A nanobody against the helical face of an archaeal ferredoxin

A phenylalanine on one helix of the target lay among the side chains of a nanobody, with an asparagine and an aspartate about a turn away. The target was a 4Fe-4S ferredoxin from a Candidatus Bathyarchaeota archaeon, or possibly one domain of it. All structures and binding effects described here came from computation, not measurement.

Target sequence: MCPRLLSTAVNSKLLRDKHLLLYSKCIEHEHPEILRRFKEGKTALSVCLTEEHINDIGFKLATILLMAKPKEITILTMDGSPHCIQLHFATRQAKRLTNSKTKINHHVIEKGKVYQIEDTTIRTARHLTEIQQMKDRQQQ

Starting nanobody: QVQLQESGGGLVQAGGSLRLSCAASGSVTSSDLMGWYRQAPGKQREFVAISGRYGTLYAGSVKGRFTISRDNAKNTVYLQMNSLEPEDTAVYYCNVIKGFGEYWGQGTQVTVSA

The two are predicted to dock like this:
Amino acid sequence: MCPRLLSTAVNSKLLRDKHLLLYSKCIEHEHPEILRRFKEGKTALSVCLTEEHINDIGFKLATILLMAKPKEITILTMDGSPHCIQLHFATRQAKRLTNSKTKINHHVIEKGKVYQIEDTTIRTARHLTEIQQMKDRQQQ
Amino acid sequence: QVQLQESGGGLVQAGGSLRLSCAASGSVTSSDLMGWYRQAPGKQREFVAISGRYGTLYAGSVKGRFTISRDNAKNTVYLQMNSLEPEDTAVYYCNVIKGFGEYWGQGTQVTVSA
């Protein structure tokens, strides 16, 4: 079992200048083989978004970005989960609010397949009017 | 649904101190994040300090000189700014982060003369 994000000390040698994997905990049971591949070369930290408050997660992420300054963070979640998508939002928000230079990569699992998601897609996912306008243009 | 009112800005000589206050109206709880940002002319708005449920966080440039504090009963956050430098000159913005909602005050000018 990988340690939880909220239980991990910010000054841990496991975090400094490392490539971090932040993943939703349900993946341990739903897609263990995908998780195993993503863990390679990374320091993996789990997040349980049904039990943990998003503002606490956001604060911890901001602290990690400022104090540990990891080289890269990979986010891995289940697509379609309203709890999982919050990890993508919180990480993006923490990076923006701290002006961090850490590289953030977003991935989701849908029907057993992994998709890399662009940062602008994460932003757009909070803006229903933009999504509706995109749909309207496609139907013209 | 959160309105923010900053106060306490002004002109001060280098080495001096100021205390900023920010009162929030509306629904703010102890699990919401309250913080301070600043923007100097021609620069990007930058993080100064944030207060969460279990701790505080400071930008490296202000750590040791600035102290954020919070009165949850009054929905008010403070920024005590000591040992001010001309580089601290900026408009200081209070904010509240509630989930992913970001609420910002109108800003208060702090000017530090040499």
């Amino acid at each position: 079992m990988c340690p939880r994000l909220l239980s991990t000390a910010v000054n841990s040698k496991l975090l400094r200048d490392k490539h971090l994997l932040l993943y939703s905990k349900c993946i341990e049971h739903e897609h263990p083989e995908i998780l195993r591949r993503f863990k390679e070369g990374k320091t993996a930290l789990s997040v349980c978004l049904t039990e943990e408050h998003i503002n606490d997660i956001g604060f911890k992420l901001a602290t990690i970005l400022l104090m540990a300054k990891p080289k890269e963070i990979t986010i891995l979640t289940m697509d379609g989960s309203p709890h999982c998508i919050q990890l993508h939002f919180a990480t993006r928000q923490a990076k923006r609010l701290t002006n961090s230079k850490t590289k953030i990569n977003h991935h989701v699992i849908e029907k057993g397949k992994v998709y890399q998601i662009e940062d602008t897609t994460i932003r757009t996912a909070r803006h229903l009017t933009e999504i509706q306008q995109m749909k309207d243009r496609q139907q013209q | 649904q959160v309105q923010l009112q900053e106060s306490g800005g002004g002109l001060v000589q280098a080495g001096g101190s100021l205390r900023l206050s920010c009162a929030a109206s509306g629904s703010v709880t102890s699990s919401d994040l309250m913080g301070w940002y600043r923007q100097a002319p021609g620069k990007q708005r930058e993080f100064v300090a944030i207060s969460g449920r279990y701790g505080t966080l400071y930008a490296g440039s202000v750590k040791g000189r600035f102290t954020i504090s919070r009165d949850n009963a009054k929905n008010t956050v403070y920024l005590q700014m000591n040992s001010l430098e001309p580089e601290d000159t900026a408009v200081y913005y209070c904010n509240v982060i509630k989930g992913f909602g970001e609420y910002w005050g109108q800003g208060t000018q702090v000017t530090v003369s040499a």

Residues are numbered sequentially along each chain, not by an antibody scheme. Initially, the nanobody's Leu33, Ile50 and Leu57 surrounded that phenylalanine, target Phe59. Arg53 in CDR2 paired with target Asp56, and Phe100 in CDR3 reached a second patch around target Phe89. Each mutant was made from the best design so far, called the template, and all changes were in the nanobody.

1. G55L and K98Q altered Gly55 in CDR2, which grazed target Phe59, and Lys98 in CDR3, which grazed target Asn55. Predicted binding deteriorated sharply versus the template, and no reliable binding position emerged. The slight original contacts did not explain this, though either residue may have supported the shape of its loop.

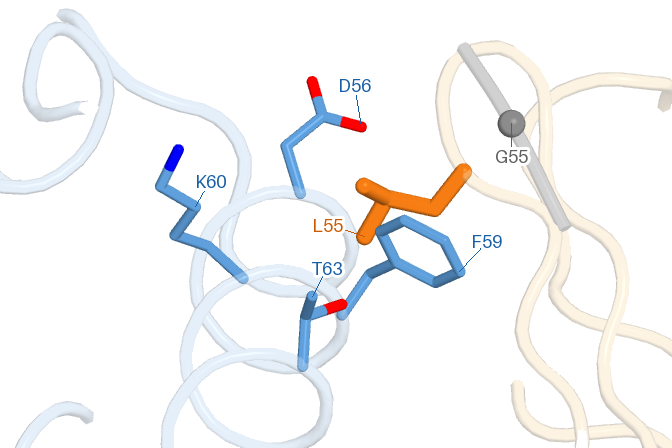
G55L overlaid on the template's pose, with the old residue gray, the new one orange, and target Asp56, Phe59, Lys60 and Thr63 blue. In every panel, a dashed line is a polar contact in that particular model; the text follows the consensus of the predictions, so the two can differ.

2. L57W replaced a CDR2 leucine lying against target Phe59, Ala62, Thr63 and Leu66, and G99L replaced a CDR3 glycine whose backbone hydrogen-bonded to target Asn55. In silico, the pair greatly lowered affinity. The complex became uncertain, perhaps because tryptophan was too bulky or because a side chain at position 99 obstructed the backbone's close approach.

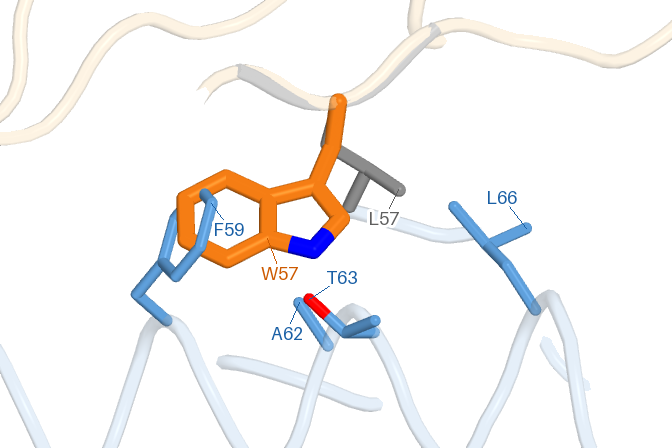
L57W overlaid on the template's pose, beside target Phe59, Ala62, Thr63 and Leu66.

3. S31Y changed a CDR1 serine that brushed target Asn55, while L57F changed the same CDR2 leucine beside target Phe59. In predicted binding this was a large improvement, and the mutant became the template. Tyr31 rested on target His53. Phe57 kept target Phe59, Thr63 and Leu66 and exchanged Ala62 for Met67. Either new ring may have buried more surface, but their contributions were not separated.

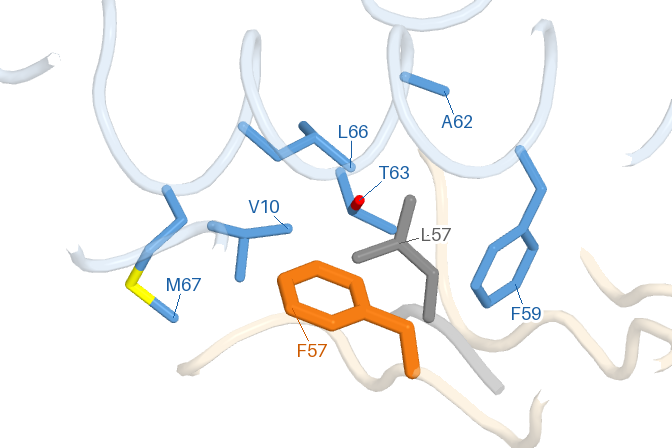
L57F among target Val10, Phe59, Ala62, Thr63, Leu66 and Met67.

4. Y31E and G55Y replaced the tyrosine on target His53 and the glycine at the edge of target Phe59. The mutant was predicted to bind far more loosely than the template and could not be placed reliably. Glutamate gave up a ring contact, and a second setback involving nanobody Gly55 suggested that the loop needed a small or flexible residue there.

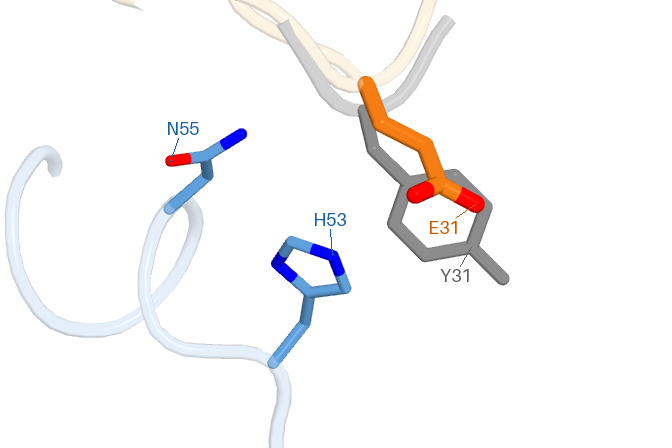
Y31E near target His53 and Asn55.

5. Y31R and D32S changed neighbors in CDR1, the first touching target His53 and the second only skimming target Asn55. Computed binding fell far below the template's, leaving no dependable pose. Loss of the ring was one possible cause, and nanobody Asp32 may also have helped organize the loop.

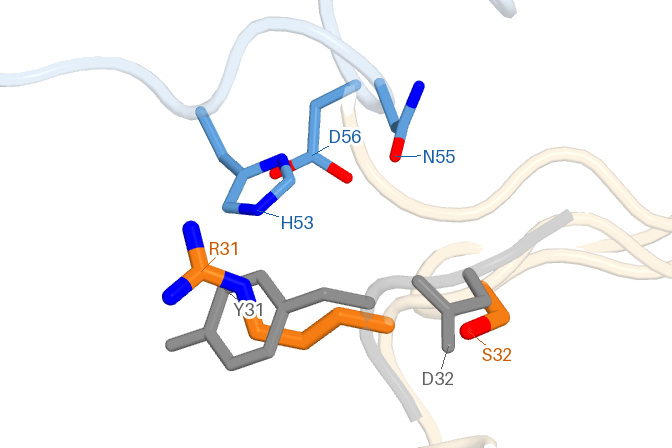
Y31R and D32S overlaid on the template's pose, near target His53, Asn55 and Asp56.

6. Y54N and T56I, both in CDR2, replaced a tyrosine lying against target Asp56 and a threonine that scarcely reached target Phe59. Modelled affinity dropped steeply, and the nanobody's placement was unresolved. The smaller asparagine may have uncovered surface next to the salt bridge, although isoleucine could have contributed.

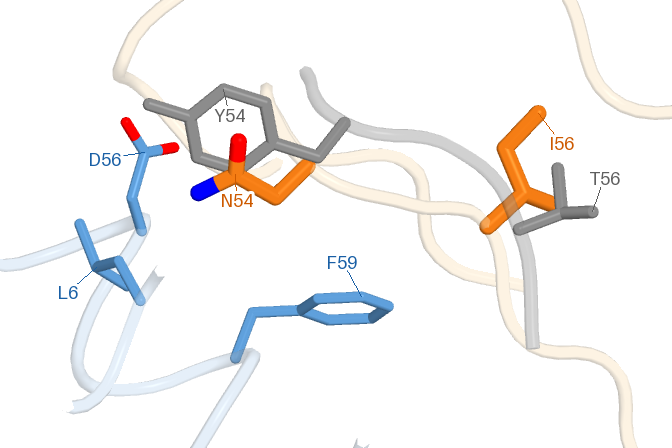
Y54N and T56I with target Leu6, Asp56 and Phe59.

7. Y58S changed a CDR2 residue with no lasting target contact, and F100L changed the CDR3 ring lodged among target Ile54, Gln86, Phe89 and Ala90. For predicted binding this was a step forward, and both changes were kept. Leu100 retained those partners and a backbone hydrogen bond to target Gln93, while Ser58 still made no steady contact. Framework Tyr37 newly met target Leu97, so the nanobody may have seated itself a little differently.

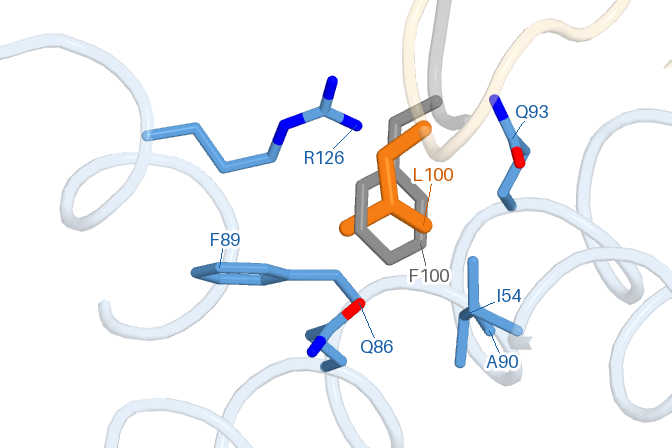
F100L among target Ile54, Gln86, Phe89, Ala90, Gln93 and Arg126.

8. I50L and T56V altered two CDR2 residues, the first pressed against target Phe59 and the second at its fringe. The mutant was expected to bind more tightly and became the template. Its contacts were unchanged and did not explain the gain. Leucine's different branching or valine's lack of a hydroxyl might have suited the nonpolar ring better.

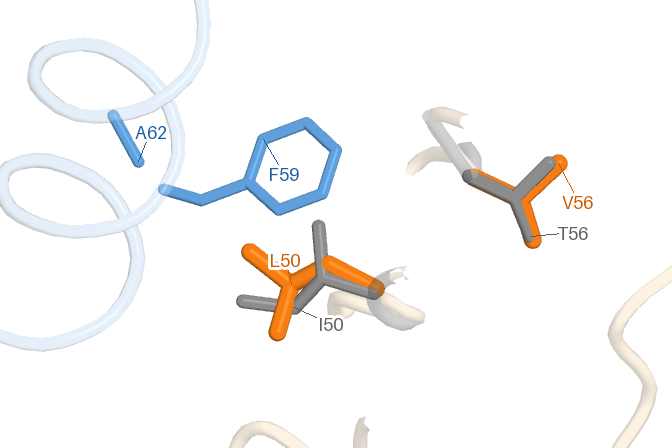
I50L and T56V beside target Phe59 and Ala62.

9. F57T replaced the ring spanning target Phe59, Thr63, Leu66 and Met67, and L100D replaced the leucine in the patch around target Phe89. Predicted binding deteriorated severely, with no trustworthy pose. Threonine probably covered less of the helix, while aspartate would have been costly to bury among largely nonpolar neighbors.

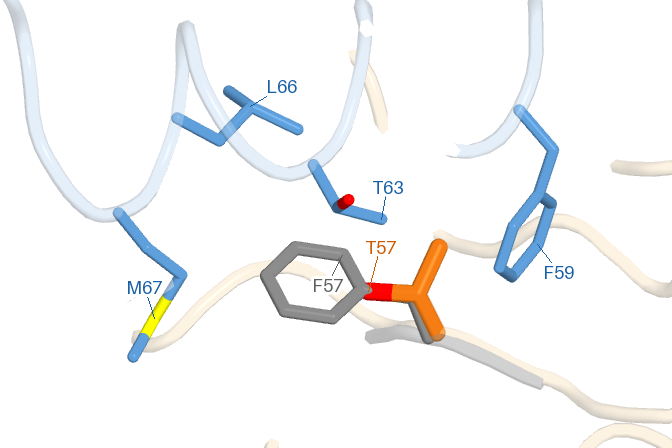
F57T overlaid on the template's pose, with target Phe59, Thr63, Leu66 and Met67.

10. I97S and L100H changed two CDR3 residues, an isoleucine touching target Gln93 and Leu97 and the leucine beside target Phe89. In silico, they reduced affinity greatly, and no clear arrangement formed. Both put polar groups in place of hydrocarbon, which likely weakened hydrophobic contact along the loop.

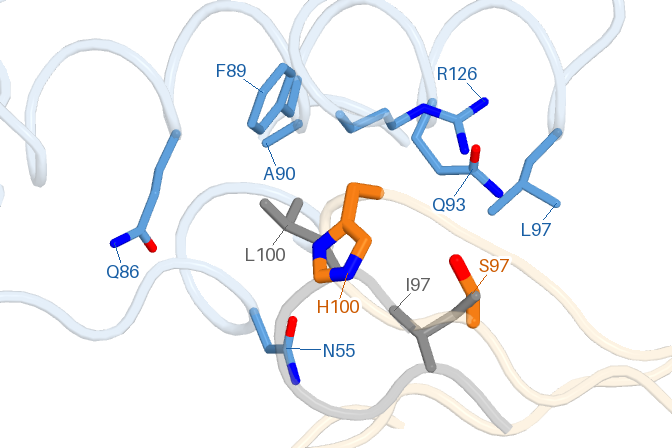
L100H and I97S with target Asn55, Gln86, Phe89, Ala90, Gln93, Leu97 and Arg126.

11. R53F replaced the arginine salt-bridged to target Asp56, and I97M the isoleucine against target Gln93 and Leu97. In terms of computed binding, this was a long step backward, and the pose was uncertain. Phenylalanine could not preserve the ion pair, a plausible cause, though methionine's share was unknown.

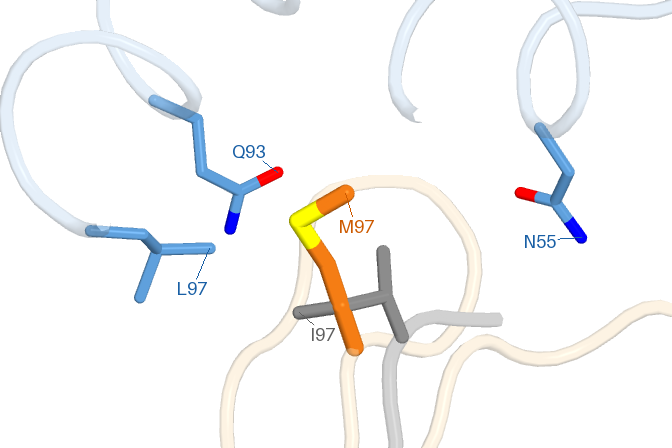
I97M near target Asn55, Gln93 and Leu97.

12. L33F changed the CDR1 leucine contacting target Asn55 and Phe59, and L100Q changed the CDR3 leucine by target Ile54 and Phe89. The prediction was for much looser binding, without a settled orientation. The ring may have crowded target Phe59, or glutamine, though similar to leucine in size, may have been too polar.

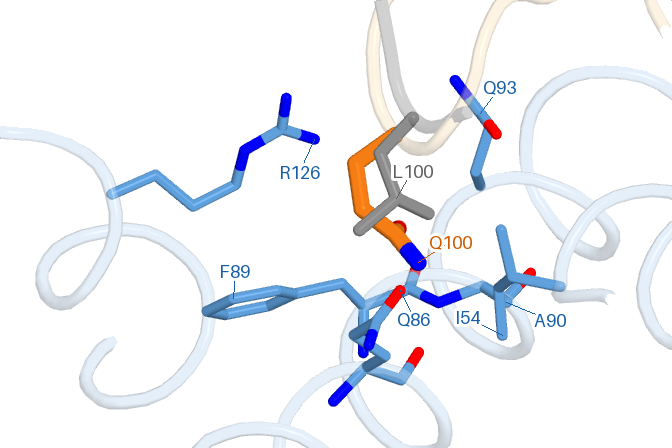
L100Q overlaid on the template's pose, among target Ile54, Gln86, Phe89, Ala90, Gln93 and Arg126.

13. Y31R and I97M replaced the tyrosine on target His53 and the isoleucine on target Gln93 and Leu97. Predicted binding declined versus the template. Both new residues kept those partners, and Arg31 even added a salt bridge to target Asp56, so the contacts did not account for the loss. These flexible side chains may have cost more to immobilize. Because a pose survived here, D32S and R53F were likely contributors to the larger losses in mutants 5 and 11.

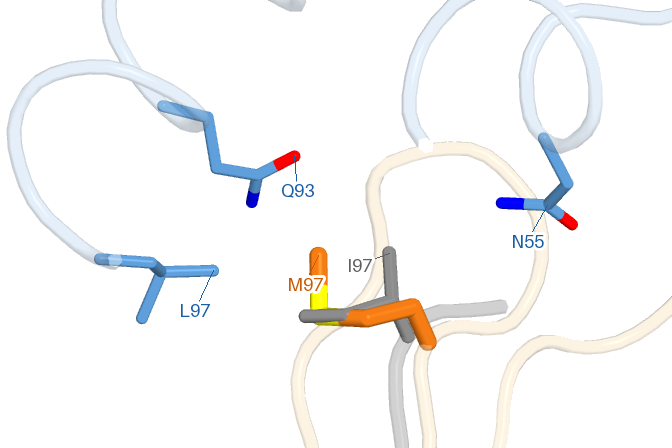
I97M alongside target Asn55, Gln93 and Leu97.

14. Y31H and L50Q changed the CDR1 tyrosine against target His53 and the CDR2 leucine against target Phe59. Calculated affinity was far lower, and the complex was poorly defined. An amide probably suited the phenylalanine's surroundings badly, and histidine may not have reproduced the tyrosine's contact.

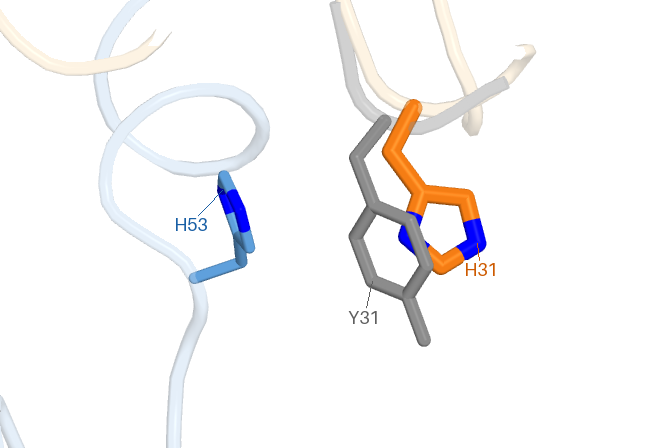
Y31H overlaid on the template's pose, next to target His53.

15. R53Y and K98W replaced the arginine paired with target Asp56 and the lysine lightly touching target Asn55. For predicted binding this was a major setback, with no convincing pose. Both mutants lacking nanobody Arg53 thus fared badly, consistent with a need for its salt bridge, although tryptophan might also have distorted CDR3.

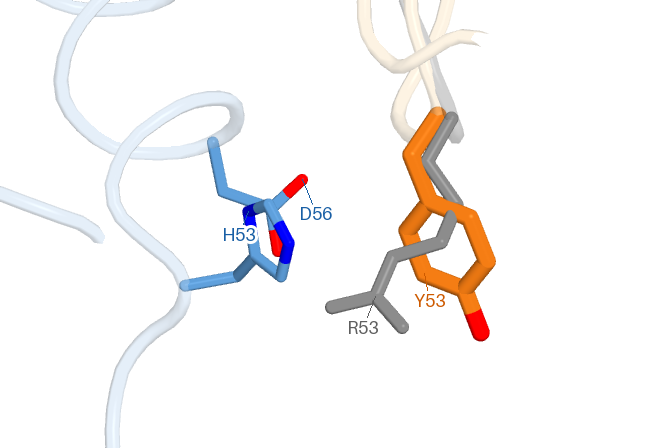
R53Y overlaid on the template's pose, near target His53 and Asp56.

The best design was mutant 8, which carried S31Y, I50L, T56V, L57F, Y58S and F100L. It was predicted to bind far better than the starting nanobody, and its interface was modelled with confidence.

Final nanobody: QVQLQESGGGLVQAGGSLRLSCAASGSVTSYDLMGWYRQAPGKQREFVALSGRYGVFSAGSVKGRFTISRDNAKNTVYLQMNSLEPEDTAVYYCNVIKGLGEYWGQGTQVTVSA

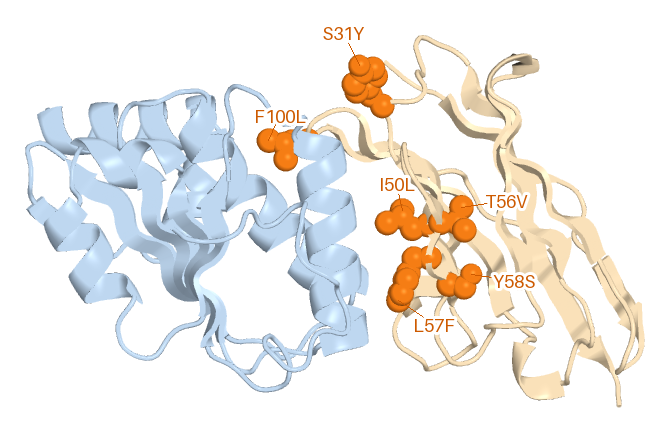
The final complex, with the target pale blue, the nanobody pale orange and the side chains that differ from the start as orange spheres.

Since changes always came in pairs, the preferences at single positions remained inferences. The predictions favored a hydrophobic cluster around target Phe59, made of nanobody Leu33, Leu50 and Phe57, with framework Phe47 on target Leu66. They also favored aliphatic residues in CDR3, with Leu100 in the patch around target Phe89 and Ile97 joining framework Tyr37 and Trp104 on target Leu97. Around these, the preferred nanobody set Tyr31 on target His53, Arg53 against target Asp56, the Gly99 backbone on target Asn55, and Glu102, which was never varied, by target Gln93 and Arg96. On the nanobody side, the predictions disfavored mutants with polar residues at positions 50, 57, 97 or 100, bulk in place of Gly55 or Gly99, or replacements for Tyr31 or Arg53.